The surface this nanobody covers is a shallow, mostly oily patch where one face of a helix meets a neighboring strand, with a more polar turn at its edge. It belongs to the UPF0235 protein DIC20_05190, from an unclassified Candidatus Dependentiae bacterium; the sequence shown may be only one domain of it.

Target sequence: MFLIIDVKVMPQSGRQSFQLDKNGQLKCYLTSAPEKGKANQELIKFVAKILKIPQHHIELVSGQTTRLKKLKIFTKLTYEQFLKLVLELIIH

On the target, Tyr79, Glu80, Leu83 and Lys84 line the helix side, with Leu89 just beyond it. Leu20 sits on the strand, and Lys22, Asn23 and Gly24 form the turn and its edge.

Starting nanobody sequence: QVQLQQSGGGLVQAGGSLRLSCAASGRAASGLLYGWFRQAPGKEREFVGGIIVILGTTTYADSVRGRFTISRDDAKATVYLQMNSLKPEDTAVYYCATLGYPGPVNIPSNYEIWGQGTQVTVSS

Folding the sequences together gives this model.
């Protein structure tokens, strides 16, 4: 019914994207300045766009003022499906 | 119910090889991360290596890099630790573990499901 996602936000990037690093940390590059609130709203909007769900189905559970954020996402997607969508992976 | 069933340990002379197996079932078979850890008596559990399934990427502790190899057989939902050029300091109980969501591969407290442990003893 829902996913809990830990993500490290990287503000002031040239474009919006997700990356999973080799240590297993999910990173989200955002264009906003690092001011609190702006990056949080951009993160929620970006995730909602990728998943094609309403923004209010995404809750920021922790990390309102830090780069390491915890999201609760109301969705039927599995973690694997979520990762494939945000990372734009093609699995053969 | 055992969701990570370990096998393959034992006693081997220095310079020898062993392959550990970690067979996943149930929710563990859908793990996104699999890690190998080891714990010698009187020591804290330490990271050995791990695999990030969706990327196919493996990562190793410096002490085992070049000697140990992690692989996964997707059809069998089984992760392997091939240990070559074994040294007495590799003696420990080895554990596999899995995590069903993204997180740091090298932190034991992040892992949700643990195997029962397998003793590896390397004699001089």
């Amino acid at each position: 019914m829902f996913l809990i996602i830990d993500v490290k936000v990287m503000p002031q990037s040239g474009r919006q994207s997700f990356q999973l690093d080799k240590n297993g940390q999910l990173k989200c590059y955002l264009t906003s300045a690092p001011e609190k609130g702006k990056a949080n709203q951009e993160l929620i909007k970006f995730v909602a766009k990728i998943l094609k769900i309403p923004q209010h189905h995404i809750e920021l559970v922790s990390g309102q003022t830090t780069r390491l954020k915890k999201l609760k996402i109301f969705t039927k997607l599995t973690y694997e499906q979520f990762l494939k969508l945000v990372l734009e992976l093609i699995i053969h | 119910q055992v969701q990570l069933q370990q096998s393959g340990g034992g006693l081997v002379q220095a310079g020898g090889s062993l392959r550990l197996s970690c067979a996943a079932s149930g929710r563990a078979a859908s793990g996104l991360l699999y890690g190998w850890f080891r714990q010698a008596p009187g020591k804290e559990r330490e990271f050995v290596g791990g695999i990030i399934v969706i990327l196919g990427t493996t990562t190793y502790a410096d002490s085992v890099r070049g000697r140990f190899t992690i692989s996964r057989d997707d059809a069998k939902a089984t992760v392997y630790l091939q240990m070559n050029s074994l040294k007495p300091e590799d003696t420990a109980v080895y554990y596999c573990a899995t995590l069903g969501y993204p997180g740091p591969v090298n932190i034991p407290s992040n892992y949700e499901i643990w195997g029962q442990g397998t003793q590896v003893t390397v004699s001089s």

In the starting model, the binder's Leu32, in CDR1, lies against Tyr79, Glu80 and Leu83. From CDR2, Ile52 touches Lys22, Ile54 rests on Leu83, Lys84 and Leu89, and Leu55 covers Leu20. In CDR3, Tyr101 and Pro102 meet the helix, while the backbones of Gly103 and Val105 hydrogen-bond to the backbones of Gly24 and Asn23.

Every structure and outcome here is a model's prediction, and none has been tested in the laboratory. Each candidate is compared with the working design, and its mutations are kept only if it comes out ahead.

Candidate 1: Tyr101 to Arg

Tyr101 to Arg, in CDR3, is predicted to be beneficial, and Arg101 joins the working design. The old and new side chains both lie against the target's Tyr79, so the contacts alone don't explain the gain. A plausible reason is that a long, positively charged side chain suits this spot better than an aromatic ring.

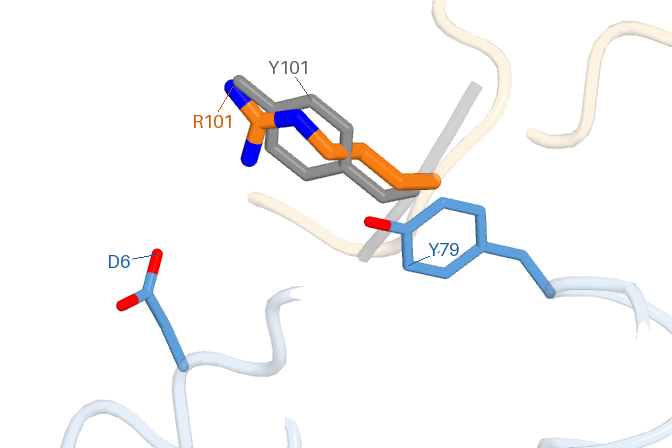
Close-up of Tyr101 to Arg beside the target's Asp6 and Tyr79, with the old side chain in gray, the new one in orange and target residues in blue. Only one of the repeated predictions is pictured each time, with dashes for its possible hydrogen bonds; the description keeps to bonds found in a majority of the models.

Candidate 2: Leu32 to Phe

With Leu32 changed to Phe in CDR1, the modelled interface deteriorates sharply, and Leu32 stays. In the working design this leucine touches Tyr79 and Glu80 on the target's helix. With phenylalanine, the model no longer settles on a reliable placement, so there are no new contacts to read. The larger, rigid ring may simply be too big for the space leucine fills.

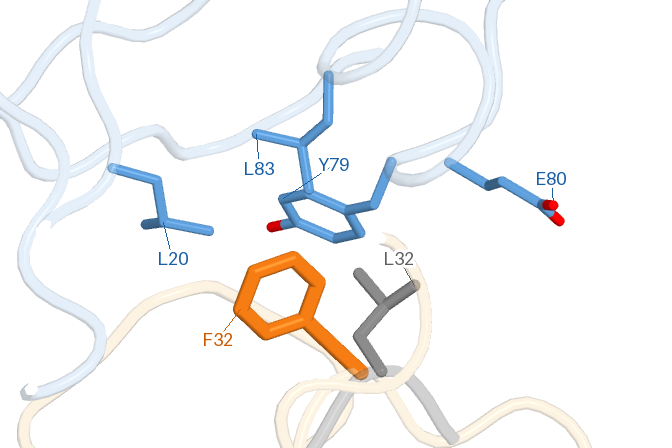
Close-up of Leu32 to Phe near the target's Leu20, Tyr79, Glu80 and Leu83.

Candidate 3: Arg101 to Val

Arg101 to Val is strongly disfavored by the calculation, so arginine remains. Arg101 lies along the target's Tyr79; once valine replaces it, the predicted placement of the binder becomes unreliable. Valine is short and uncharged, and probably cannot replace what the long, charged arginine offers here.

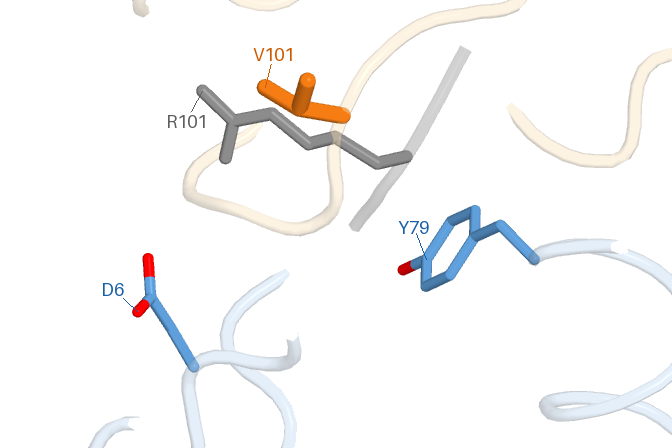
Close-up of Arg101 to Val near the target's Asp6 and Tyr79.

Candidate 4: Ile54 to Arg

Ile54 to Arg, in CDR2, falls far behind in the prediction and is dropped. Ile54 sits on Leu83, Lys84 and Leu89, a largely oily part of the target. The arginine version has no dependable modelled pose. The likely problem is charge: arginine brings a positive one to a place where an oily side chain was resting on leucines.

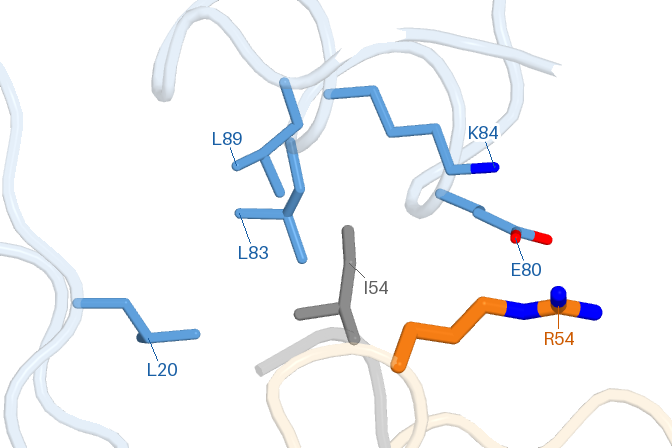
Ile54 to Arg, laid onto the earlier design's pose, near the target's Leu20, Glu80, Leu83, Lys84 and Leu89.

Candidate 5: Gly100 to Gln

Gly100 to Gln, in CDR3, comes out ahead in the prediction, and Gln100 is carried forward. Its own contact hardly changes: glycine and glutamine alike only graze the target's Tyr79. The differences appear elsewhere, where the binder's Leu32 now reaches Leu83 and Ile52 touches Gly24. The benefit may therefore be indirect, though the contacts do not show how the mutation would cause it.

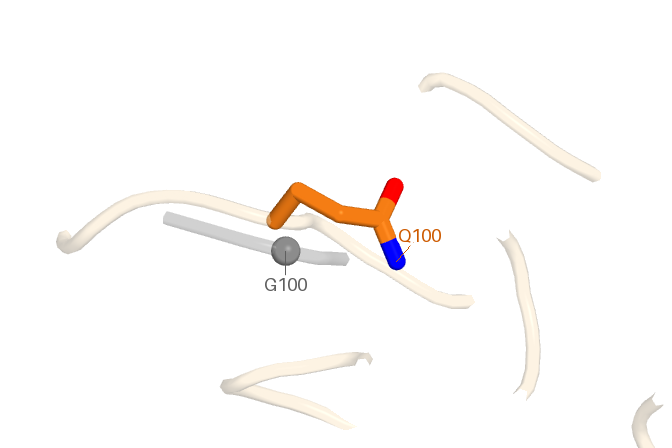
Close-up of Gly100 to Gln, where no target residue is close enough to be drawn.

Candidate 6: Pro104 to Phe

The calculation strongly disfavors Pro104 to Phe, and proline is retained. Pro104, in CDR3, has only light contact with the target's Asn23, Gly24 and Gln25. Phenylalanine leaves the model without a trustworthy pose. A bulky, oily ring is probably a poor match for this mostly polar edge.

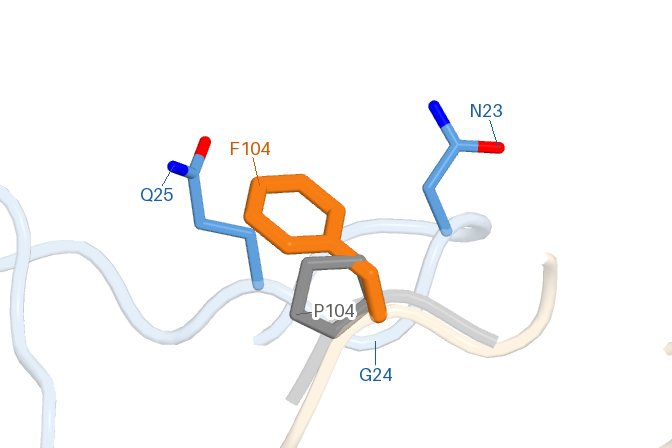
Close-up of Pro104 to Phe near the target's Asn23, Gly24 and Gln25.

Candidate 7: Ile54 to Val and Leu55 to Tyr

This pair of CDR2 mutations, Ile54 to Val with Leu55 to Tyr, is predicted to be highly deleterious, and neither is kept. Beforehand, Ile54 covers Leu83, Lys84 and Leu89 while Leu55 covers Leu20. Afterward, neither position has a confidently modelled contact. Valine is smaller than isoleucine, and tyrosine is bulkier and more polar than leucine; either change could be at fault, and this candidate cannot separate them.

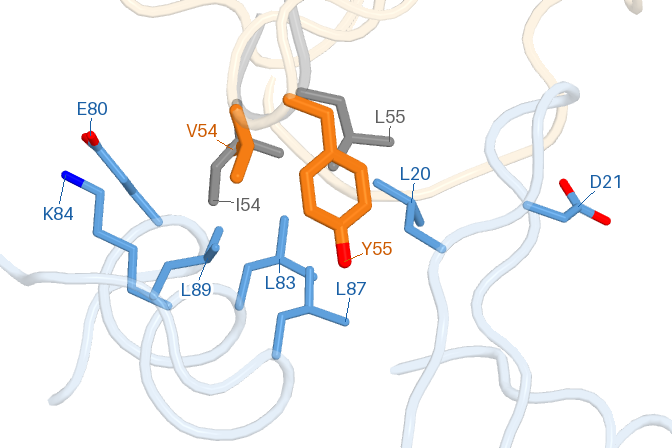
Close-up of Ile54 to Val and Leu55 to Tyr near the target's Leu20, Asp21, Glu80, Leu83, Lys84, Leu87 and Leu89.

Candidate 8: Val105 to Leu

Val105 to Leu, in CDR3, improves the modelled interface, and Leu105 enters the working design. Residue 105 keeps its backbone hydrogen bond with the backbone of the target's Asn23, and its side chain still rests on that residue. Elsewhere, Ile52 loses its touch on Gly24. Leucine's extra size may let it cover Asn23 a little better, but the listed contacts do not prove it.

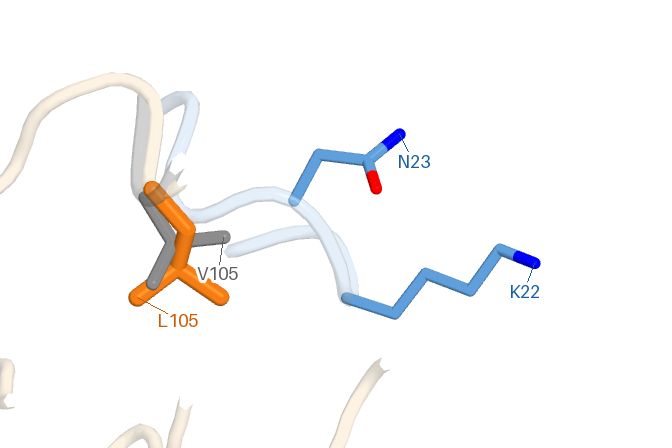
Close-up of Val105 to Leu near the target's Lys22 and Asn23.

Candidate 9: Ile52 to Val and Ile54 to Leu

Together, Ile52 to Val and Ile54 to Leu are favored by the calculation, and both CDR2 mutations are carried forward. Val52 keeps its contact with Lys22 and adds Leu20. Leu54 holds on to Leu83 and also gains Leu20, but gives up Lys84 and Leu89. In CDR1, Leu32 no longer touches Glu80. Both new side chains remain oily, which fits their shared focus on Leu20, but the credit cannot be divided between them.

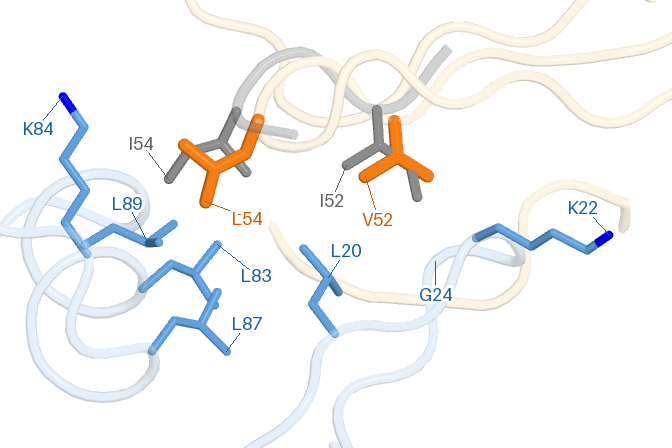
Close-up of Ile52 to Val and Ile54 to Leu near the target's Leu20, Lys22, Gly24, Leu83, Lys84, Leu87 and Leu89.

Candidate 10: Leu105 to Glu

Leu105 to Glu lands far behind the working design in the prediction, so leucine stays. Leu105 lies against Asn23 and forms a backbone hydrogen bond with it; the glutamate version yields no pose firm enough to interpret. Any residue here has a backbone, so the side chain is the likelier culprit: a negative charge seems unsuited to a position that accepts oily valine and leucine.

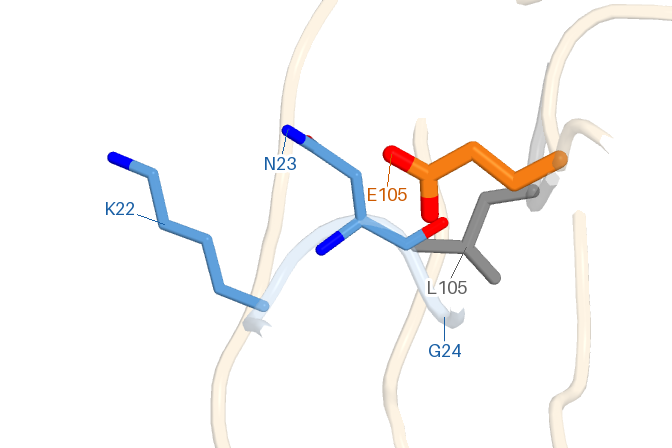
Leu105 to Glu, laid onto the earlier design's pose, near the target's Lys22, Asn23 and Gly24.

Candidate 11: Gly103 to Ala and Pro104 to Gln

Gly103 to Ala and Pro104 to Gln, neighbors in CDR3, are predicted to be beneficial as a pair, and both are kept. Ala103 preserves the backbone hydrogen bond with the target's Gly24. Gln104 rests on Gln25, whereas Pro104 had only brushed Asn23. Nearby, Pro102 gains contact with Leu20. A polar side chain beside polar Gln25 is a reasonable match, but this result alone does not show which mutation matters.

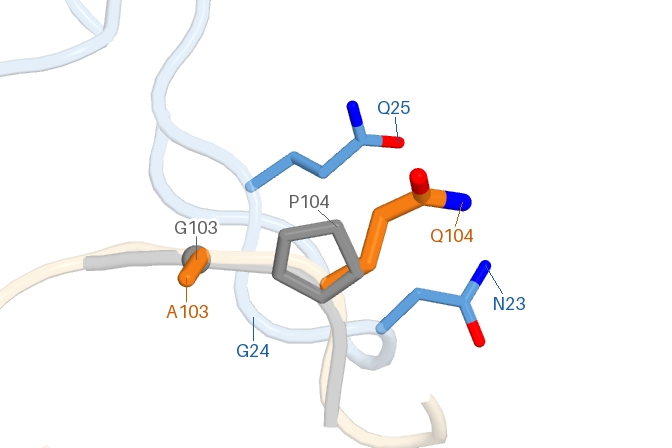
Close-up of Gly103 to Ala and Pro104 to Gln near the target's Asn23, Gly24 and Gln25.

Candidate 12: Gln104 to Pro and Ile107 to Leu

Gln104 to Pro with Ile107 to Leu is predicted to be neutral, about level with the working design, which therefore stays as it is. Pro104 rests on Gln25 just as Gln104 did, and residue 107 has no lasting contact with the target in either form. Glutamine at 104 thus looks replaceable, although a small effect from residue 107 could be hiding a cost.

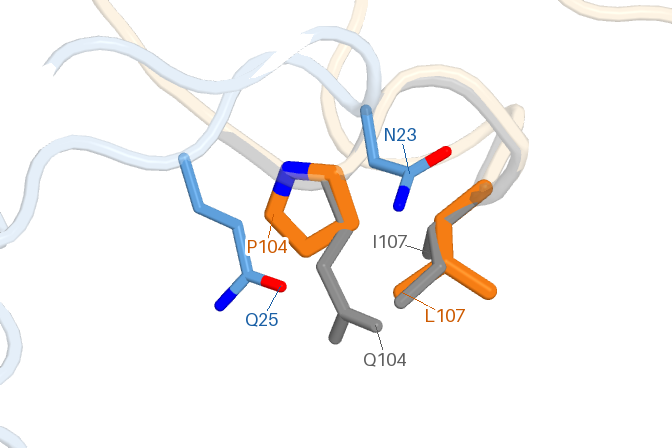
Close-up of Gln104 to Pro and Ile107 to Leu near the target's Asn23 and Gln25.

Candidate 13: Arg101 to Phe

Arg101 to Phe makes the modelled interface much worse, and arginine is retained. Phe101 still lies against the target's Tyr79, so keeping that contact is not enough. In CDR2, Leu55 loses a contact with Asp21 that it has in the working design. As with valine, the missing positive charge is a plausible reason.

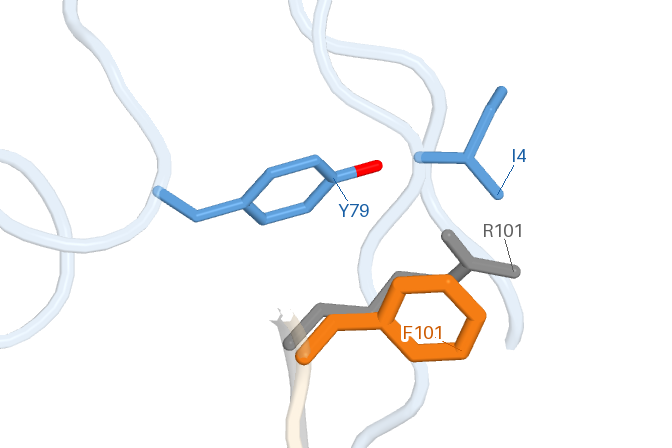
Close-up of Arg101 to Phe near the target's Ile4 and Tyr79.

Candidate 14: Leu55 to Asn

Leu55 to Asn is heavily disfavored in the prediction and is not adopted. Leu55 covers the target's Leu20 and Asp21, but Asn55 makes only slight contact with Leu20. The loss spreads through CDR2: Val52 leaves Lys22, and Leu54 leaves Leu20. Asparagine is smaller and polar, so it is probably a weak partner for oily Leu20.

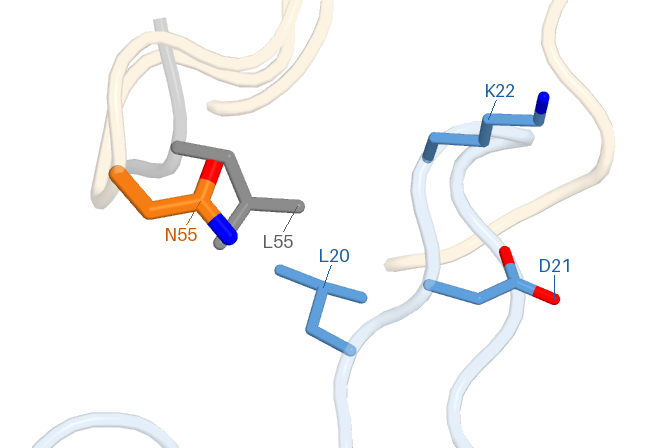
Close-up of Leu55 to Asn near the target's Leu20, Asp21 and Lys22.

Candidate 15: Arg101 to Tyr

Arg101 to Tyr, which restores the starting residue, is predicted to be strongly deleterious, so Arg101 stays. Tyr101 rests on the target's Tyr79, as arginine does, and the contacts show no reason for the drop. The result again agrees with a preference for positive charge at this position. The penalty also looks larger than the gain first seen with arginine, perhaps because the surrounding residues have changed.

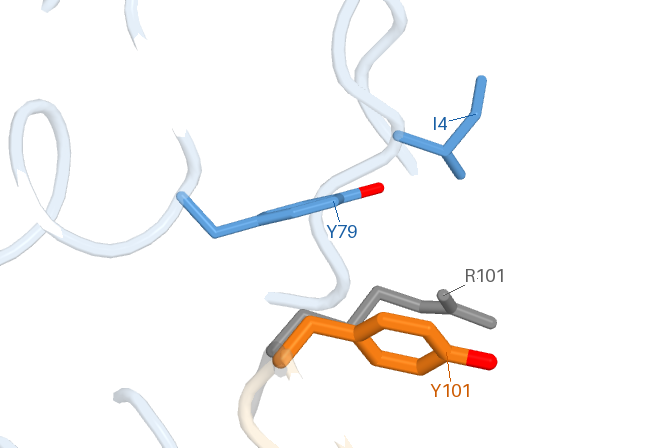
Close-up of Arg101 to Tyr near the target's Ile4 and Tyr79.

Candidate 16: Leu105 to Ile

Leu105 to Ile makes no real difference in the calculation, and the working design keeps leucine. Ile105 retains both the backbone hydrogen bond with Asn23 and the side-chain contact with it. Leucine and isoleucine are equally oily and about the same size, which may be why they are interchangeable here.

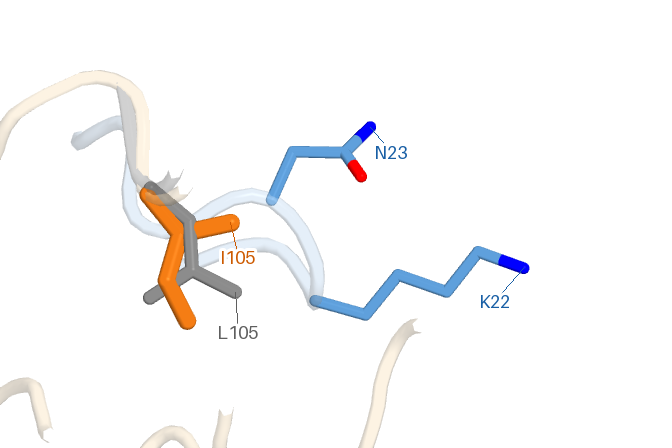
Close-up of Leu105 to Ile near the target's Lys22 and Asn23.

What this target wants from a binder

The overall best is the design from candidate 11, carrying Val52, Leu54, Gln100, Arg101, Ala103, Gln104 and Leu105. It is predicted to be far better than the starting nanobody.

Final nanobody sequence: QVQLQQSGGGLVQAGGSLRLSCAASGRAASGLLYGWFRQAPGKEREFVGGIVVLLGTTTYADSVRGRFTISRDDAKATVYLQMNSLKPEDTAVYYCATLQRPAQLNIPSNYEIWGQGTQVTVSS

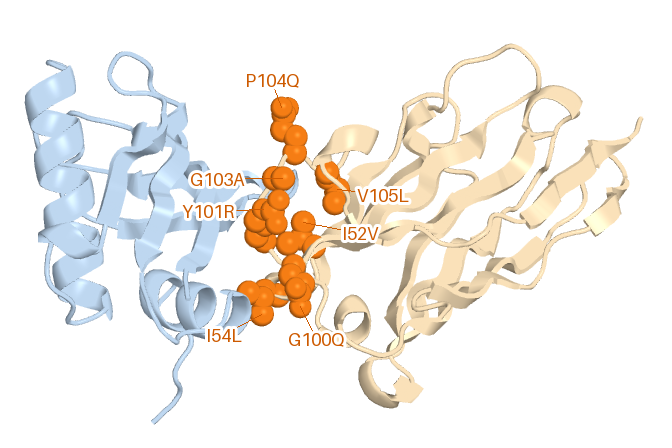
The whole final complex, with the target in pale blue, the binder in pale orange and the side chains that differ from the start as orange spheres.

The predictions favor an oily core facing the target's Leu20 and Leu83. Binder positions 32, 54 and 55 supply it with leucine, helped by Val52 and Pro102. Phenylalanine at 32, arginine at 54 and asparagine at 55 are all strongly disfavored, so this core is best kept oily and its fit disturbed as little as possible. The failed pairing of Val54 with Tyr55 also urges caution, without showing which mutation is to blame.

Position 101, over Tyr79, favors arginine; valine, phenylalanine and tyrosine all fall far behind it. Touching Tyr79 is therefore not sufficient, and positive charge is the likeliest difference.

Along the edge formed by Asn23 and Gly24, the backbones of residues 103 and 105 provide hydrogen bonds worth preserving. Position 105 also wants a medium-sized oily side chain: leucine or isoleucine serves equally well, leucine is favored over valine, and glutamate is to be avoided. Alanine is accepted at 103, though it was tried only alongside a change at 104. Position 104 appears to accept glutamine or proline beside Gln25, but not phenylalanine.

Some points remain open. Gln100 helps in the prediction without a clear contact to explain it. Thr57 lies against Lys22, and the side chain of Thr59 hydrogen-bonds to that residue's backbone; neither threonine has been varied, so keeping both is simply the cautious choice.